The target is a glutathione transferase from Kangiellaceae: MSALEQPILVSHKLCPFVQRSVITLLHKKIDFTIEYISLERKPDWFVEISPLGKVPLLRIKDTVLFESAVINEYLDETHGEPMLPKDPLEKAEHRSWIEFSSSINNIQFQLTQARREETFSKIEEDLNKKLAHLEKRIGDKGFFNGKEFSLVDSSFAPFLMRSKILAENTGVDTVSDYKKLQKWRENLLSLPEVKKSVVKDFEDLYMESIYERGGYLADQ

The starting design is a 64-residue minibinder: MTLREVYNRMSPEDQRDFEKRKAYYQELFGGLDISFDEEVPRESLVEFFQFLGMDPDDIERVLR

Structure prediction before any mutation:
Amino acid sequence: MSALEQPILVSHKLCPFVQRSVITLLHKKIDFTIEYISLERKPDWFVEISPLGKVPLLRIKDTVLFESAVINEYLDETHGEPMLPKDPLEKAEHRSWIEFSSSINNIQFQLTQARREETFSKIEEDLNKKLAHLEKRIGDKGFFNGKEFSLVDSSFAPFLMRSKILAENTGVDTVSDYKKLQKWRENLLSLPEVKKSVVKDFEDLYMESIYERGGYLADQ
Amino acid sequence: MTLREVYNRMSPEDQRDFEKRKAYYQELFGGLDISFDEEVPRESLVEFFQFLGMDPDDIERVLR
């Protein structure tokens, strides 16, 4: 009975946006089912229910929710203690940084795709401009806005996890100039809900996908 | 210009590179929201190829 009524998160193993929602579900201790799909060959049932053909997609009761930020705010409004601030201005500022984190994930993707050093360096320069703003904003009490884990933290954890994996496998650490970001990464990656947000062989799958596609970063 | 016109003018090597980038993005993120047949400014295609991480010299070559 409870398994048939649980939310179903439609997922792909490497998607950073799915990972945000897994972290949020785990942090809130929500029972859920993950269904992995091929995005190259999407099943017919997924095509029928997904307006954008993207993951994450959350099936709950008779409703389909899409966009990781939307999914996570729903989970925050309906389960456990709030992860967003109550004050409307503070909440809006957190939402801004959540959107900012989506841009960061896209730039991290672009780094993996650049074939030449000059192109990689230009993308890296763009990333550094954005990371400098983030470094200036984050707190020094453990998480983005203090001692409490927030939806901003769950939104940035995928980038920070991948940045560590890339640093360890290629020697390129995109946060090496940013002491607060390095500490934040350490804090987030120590959490069970972040560690468990990916499959056991995630690092191997992620690096294999990068090496198979080739590029400047893969050659480091 | 349209993405289809640009794609059809690409060398076979450039087409394969574009297809690999497109497939990898779709695998990770589920899709690209761009029409192959919509007339768009050159600048829009530059931004799209940059979004896929293409090198500037390659972008200039495929857009002429």

The site on the target combines nonpolar side chains (Leu14, Pro16, Phe17, Phe109) with polar ones (Asn106, Gln113) and several arginines (Arg115, Arg116, Arg213). The binder meets it mainly through helix 2, with further contacts from residues 51 to 61. Every structure and outcome here is a computed prediction, with nothing measured. Each variant is compared with the parent, meaning the best design up to that point.

What does L28Y do in helix 2, where the binder's leucine rests against target Leu14 and Phe109?

Result: The calculation strongly favors it, and this variant becomes the parent. Tyr28 keeps both contacts, reaches target Pro16 and Tyr206, and hydrogen bonds to Arg162. Binder Gly30 also gains a backbone hydrogen bond with target Val55. The larger ring probably fills the site better while offering a hydroxyl to polar neighbors.

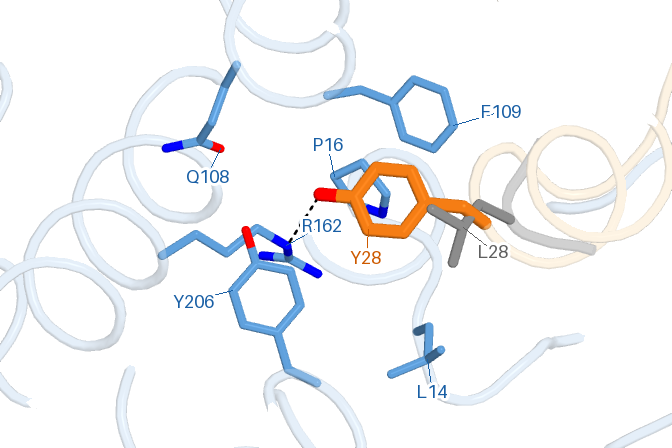
L28Y, with the old side chain gray, the new one orange, and target residues including Leu14, Pro16, Phe109 and Arg162 blue. Throughout, dashed lines are the polar contacts of just the one model drawn; the text goes by what most predictions agree on, which may be fewer bonds.

What happens when R21D, E27T and P56Q come together? Binder Arg21 lies near the like charge of target Arg115, Glu27 contacts target His12, and Pro56 in helix 4 touches target Thr119.

Result: The variant is strongly disfavored, and the binder shifts. Asp21 forms a salt bridge with target Arg213 and Thr27 meets target Leu39, Lys42 and Val55, but Gln56 has no lasting partner and binder Tyr24 loses target Gln113 and Ser209. The new contacts apparently cannot replace the old arrangement, though no single change can be blamed.

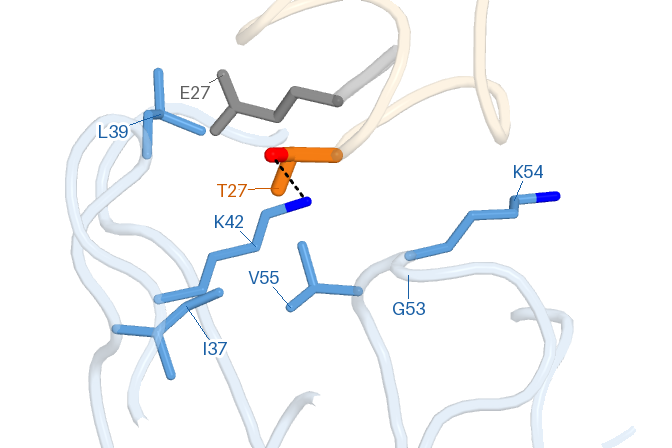
E27T near target Leu39, Lys42 and Val55, with the parent laid onto the variant's pose.

How about F29M, L32F and D57E? Binder Phe29 lies against target Pro16, Phe17, Asn105, Asn106 and Phe109. Leu32, in a binder loop, grazes target Lys54, and Asp57 pairs with target Arg116.

Result: This combination is disfavored. Met29 retains only target Phe17, Phe32 finds no stable contact, and Glu57 keeps the salt bridge. Thinner packing at position 29 may contribute, but the three effects cannot be separated.

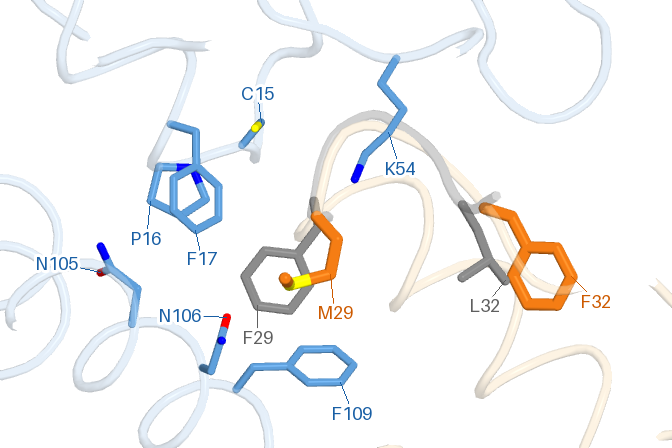
F29M and L32F, shown with target Pro16, Phe17, Lys54 and Phe109.

What if the only change is L32Y, at the loop leucine that brushes target Lys54?

Result: The calculation disfavors it. Tyr32 still only skims Lys54, while binder Tyr24, Glu27 and Tyr28 lose hydrogen bonds and others form. The ring may disturb the loop without earning a contact of its own.

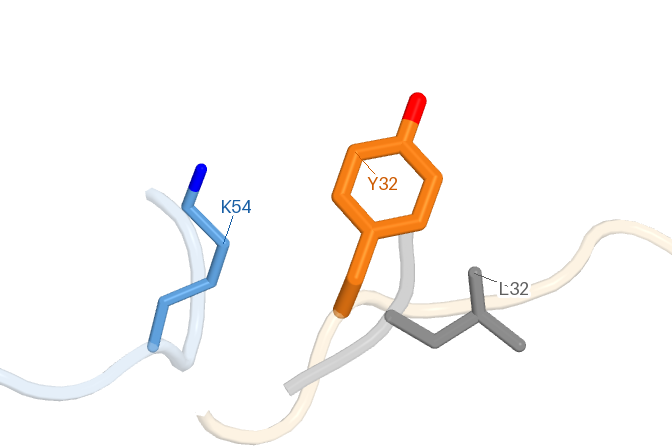
L32Y beside target Lys54.

What does Y24A do? This helix 2 tyrosine touches target Phe109, Gln113, Ser209 and Arg213, and hydrogen bonds to Ser209.

Result: The calculation is essentially indifferent, so the parent stays. Ala24 still touches target Phe109 and Arg213, and binder Tyr28 trades its hydrogen bond with target Arg162 for one with the Asn105 backbone. For all its contacts, the ring at 24 appears dispensable.

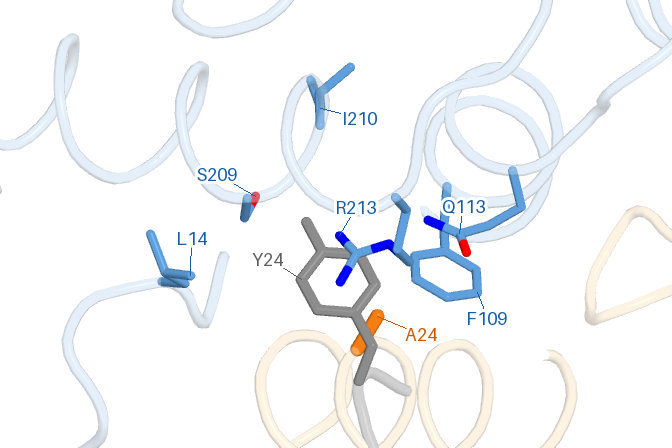
Y24A among target Phe109, Gln113, Ser209 and Arg213.

And F51K in helix 3, where the phenylalanine makes only glancing contact with target Phe109 and Gln110?

Result: It is neither favored nor disfavored, and is not kept. Lys51 touches the same residues just as lightly, which may explain why the exchange matters little in this parent.

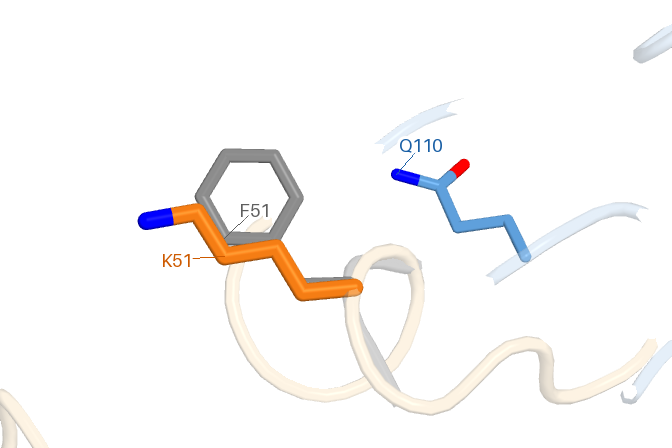
F51K near target Gln110.

How does Q26E fare, placing a charge where the helix 2 glutamine leans on target Leu39?

Result: The variant comes out level with the parent, which stays. Glu26 exchanges that contact for a salt bridge with target Lys42. Charged groups give up favorable contact with water when they pair, so the trade may be about even.

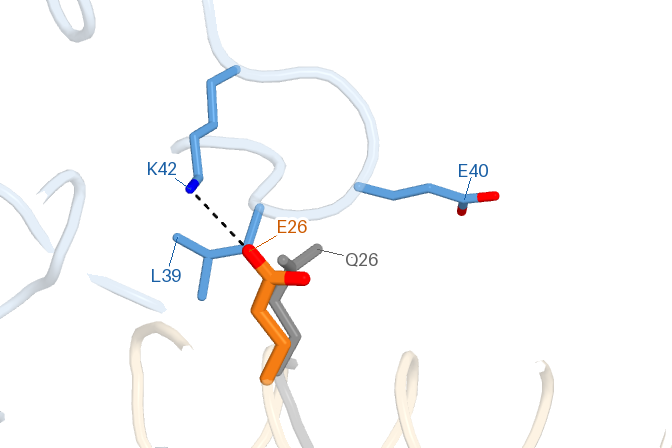
Q26E with target Leu39, Glu40 and Lys42.

What comes of combining A23Y, Y24A and F29M along helix 2? Binder Ala23 has no regular partner, Tyr24 touches target Phe109, Gln113, Ser209 and Arg213, and Phe29 covers the patch around target Phe17.

Result: The calculation favors this variant, and all three changes pass into the new parent. Tyr23 lies against target Glu40, Ala24 against Phe109 and Arg213, and Met29 against Phe17 and Asn106. Binder Lys22 gains a salt bridge with target Glu40, while Tyr28 loses its bond to target Arg162. Redistributing bulk may seat the helix better, but the credit belongs to the set.

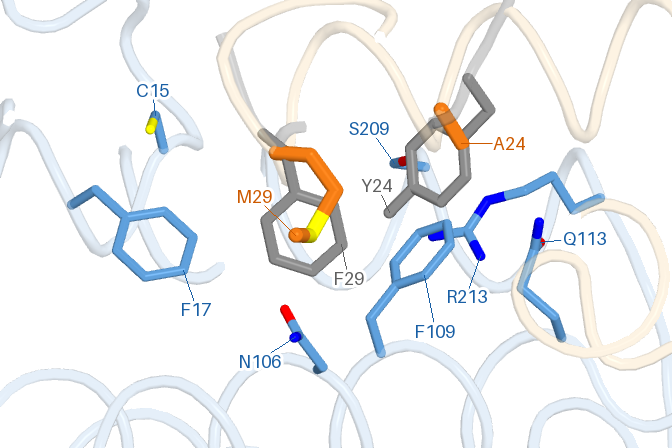
F29M and Y24A with target Phe17, Asn106, Phe109 and Arg213.

What does F51K do in this parent, where Phe51 rests on target Gln110?

Result: Here it is favored, and it is carried forward. Lys51 lies against target Asn106, and binder Arg21 loses some contact with target Gln113. Lysine may suit this polar spot once helix 2 has changed, although the contacts do not clearly explain the gain. The same change can evidently matter in one background and not in another.

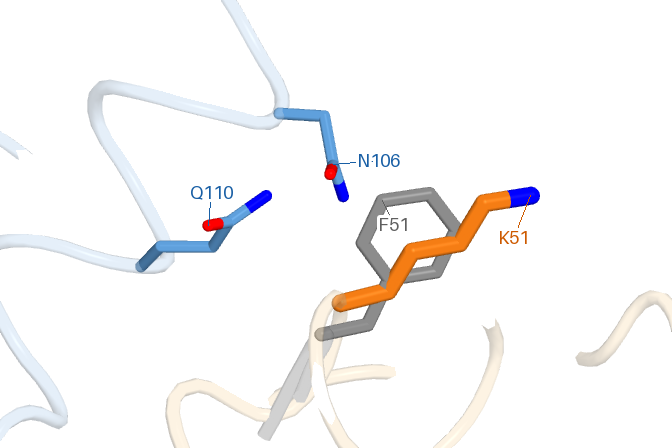
F51K with target Asn106 and Gln110.

What about A24V, where the binder's alanine touches target Phe109?

Result: Valine is disfavored, although it keeps that contact. Size alone is an unlikely cause, since tyrosine and alanine fare alike in an earlier parent. Valine branches close to the backbone, which probably suits this helix less well.

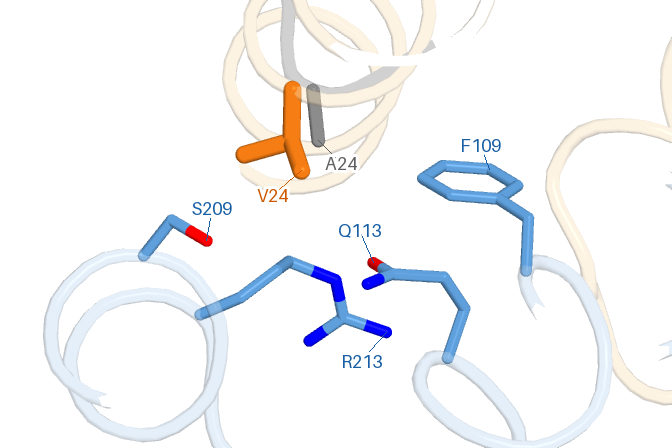
A24V near target Phe109, Gln113, Ser209 and Arg213.

What follows from G30Q, at the loop glycine whose backbone hydrogen bonds to that of target Val55?

Result: The calculation disfavors the change. Gln30 touches target Phe17, Lys54 and Val55 and bonds to the Val55 backbone, but binder Gln26 loses its bond to target Glu40, and Tyr28 loses target Asn105. A side chain here seems to displace its neighbors, at a cost greater than it repays.

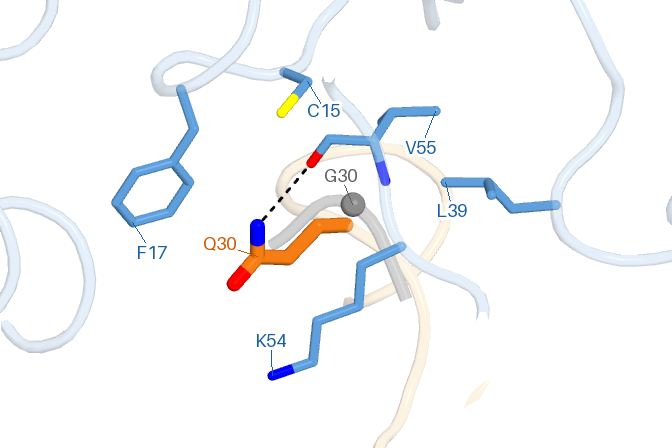
G30Q with target Phe17, Lys54 and Val55.

Does E27D matter, shortening the helix 2 residue that touches target His12 and bonds to it through its own backbone?

Result: There is no appreciable difference, and the parent stays. Asp27 keeps the contact with His12 without the hydrogen bond, while binder Gln26 switches its bond from target Glu40 to the Leu39 backbone. These small adjustments may cancel.

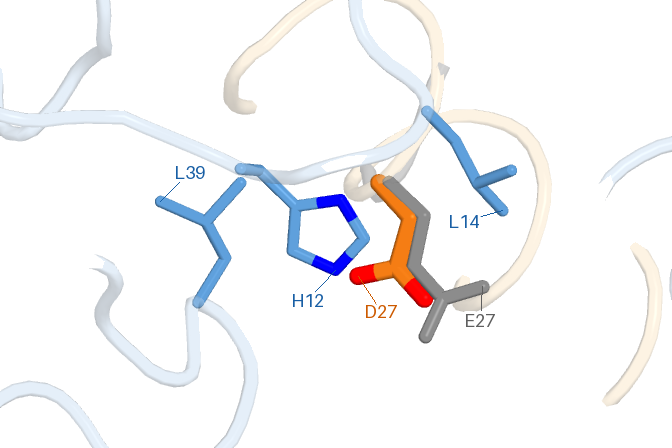
E27D beside target His12, Leu14 and Leu39.

What if M29F restores the starting residue, where methionine now touches target Phe17 and Asn106?

Result: The reversal is disfavored, even though Phe29 keeps both contacts and adds target Phe109. This isolates a preference for methionine in the present parent. Its flexible chain may fit more comfortably than a rigid ring, something the contacts alone do not show.

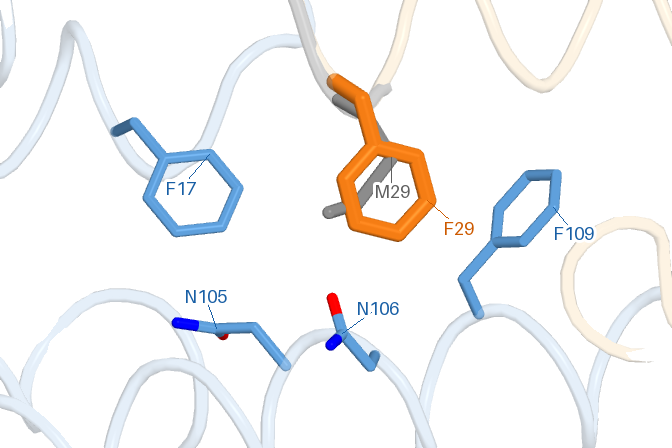
M29F among target Phe17, Asn105, Asn106 and Phe109.

How do G30P, L52Q and M54V fare together? Binder Gly30 bonds to the backbone of target Val55, Leu52 in helix 3 grazes target Phe109 and Gln113, and the loop residue Met54 brushes target Thr119.

Result: They are strongly disfavored, and the calculation cannot place the binder reliably. Proline lacks a backbone NH and restricts the loop, so it may break the pairing with Val55. Either of the other changes could also contribute.

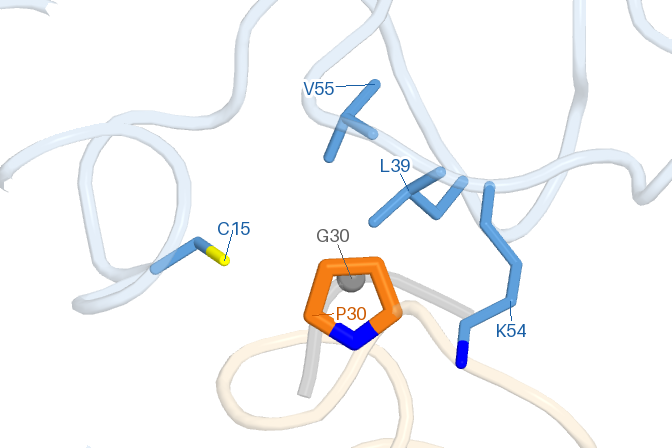
G30P near target Lys54 and Val55, with the variant laid onto the parent's pose.

What is the effect of K22L, at the helix 2 lysine that forms a salt bridge with target Glu40?

Result: The outcome is about even, and lysine stays. Leu22 makes no lasting contact, and binder Gln26 also loses its bond to Glu40. These polar links appear to add little to predicted binding.

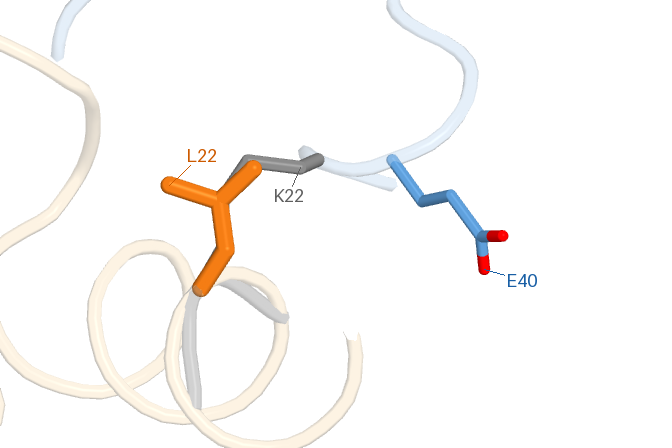
K22L beside target Glu40.

What about R21L, Y25A and L52K together? Binder Arg21 bonds to the backbone of target Gln113 while lying near Arg115 and Arg213. Binder Tyr25 rests on target Phe109, and Leu52 lightly touches target Phe109 and Gln113.

Result: The calculation strongly disfavors the variant and settles on no dependable arrangement. Removing a hydrogen bond, stripping a ring from Phe109 and putting a charge in place of leucine could each outweigh any relief of repulsion. Their shares remain unknown.

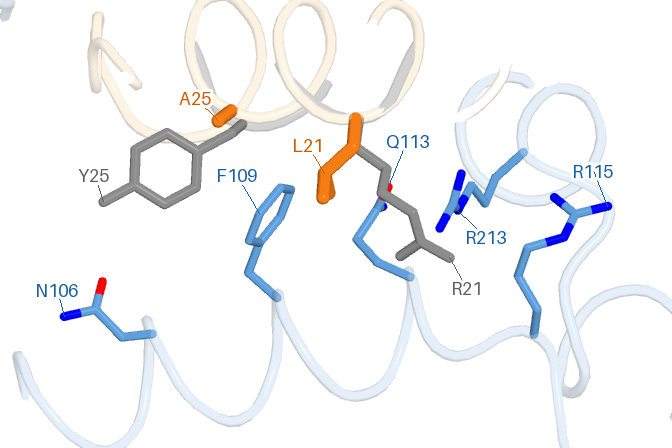
R21L and Y25A with target Phe109, Gln113, Arg115 and Arg213.

What does Y23E do, where the binder's tyrosine lies against target Glu40?

Result: It leaves the prediction about where it was and is not adopted. Glu23 only skims target Glu40 and Arg213, suggesting that this position is peripheral and does not need a ring.

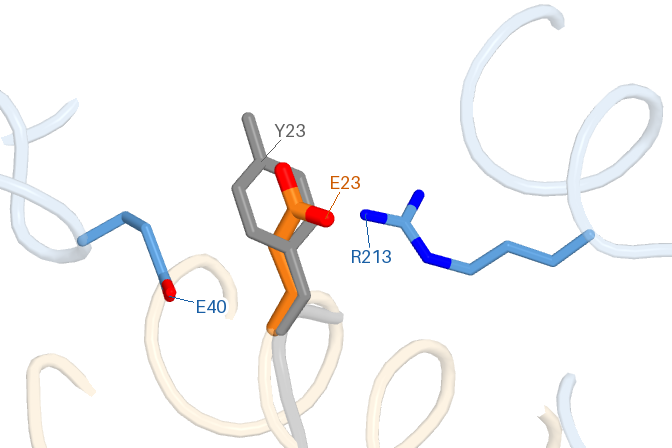
Y23E with target Glu40 and Arg213.

The best design overall carries A23Y, Y24A, L28Y, F29M and F51K. The calculation strongly favors it over the start and predicts its interface with confidence. Its sequence is: MTLREVYNRMSPEDQRDFEKRKYAYQEYMGGLDISFDEEVPRESLVEFFQKLGMDPDDIERVLR

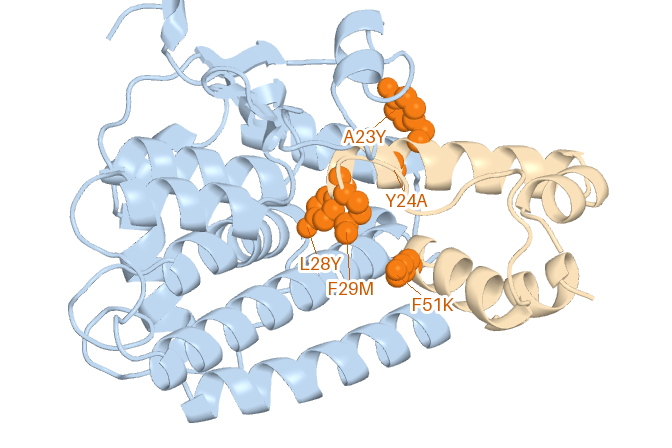
The whole final complex, with the target pale blue, the binder pale orange, and side chains that differ from the start as orange spheres.

What, then, does this target want from a binder? The predictions favor an interface carried by helix 2, above all by tyrosine at 28, with its ring against target Pro16, Phe109 and Tyr206 and polar partners within reach. In the final background they prefer methionine to phenylalanine at 29, lysine to phenylalanine at 51, and glycine at 30, paired with the backbone of target Val55. Alanine suffices at 24, while 22, 23, 26 and 27 each tolerate the single change tried. The modelled interface also sets binder Asp17, Asp55, Asp57 and Asp58 against the target's arginines, though no variant tests those salt bridges alone.

The predictions argue against valine at 24, glutamine at 30 and tyrosine at 32. They also suggest caution in replacing binder Arg21, Tyr25, Leu52, Met54 or Pro56, or placing proline at 30, although that evidence comes only from combined changes. Added contacts alone do not make a variant favored, and each side chain has to be judged in the parent that carries it.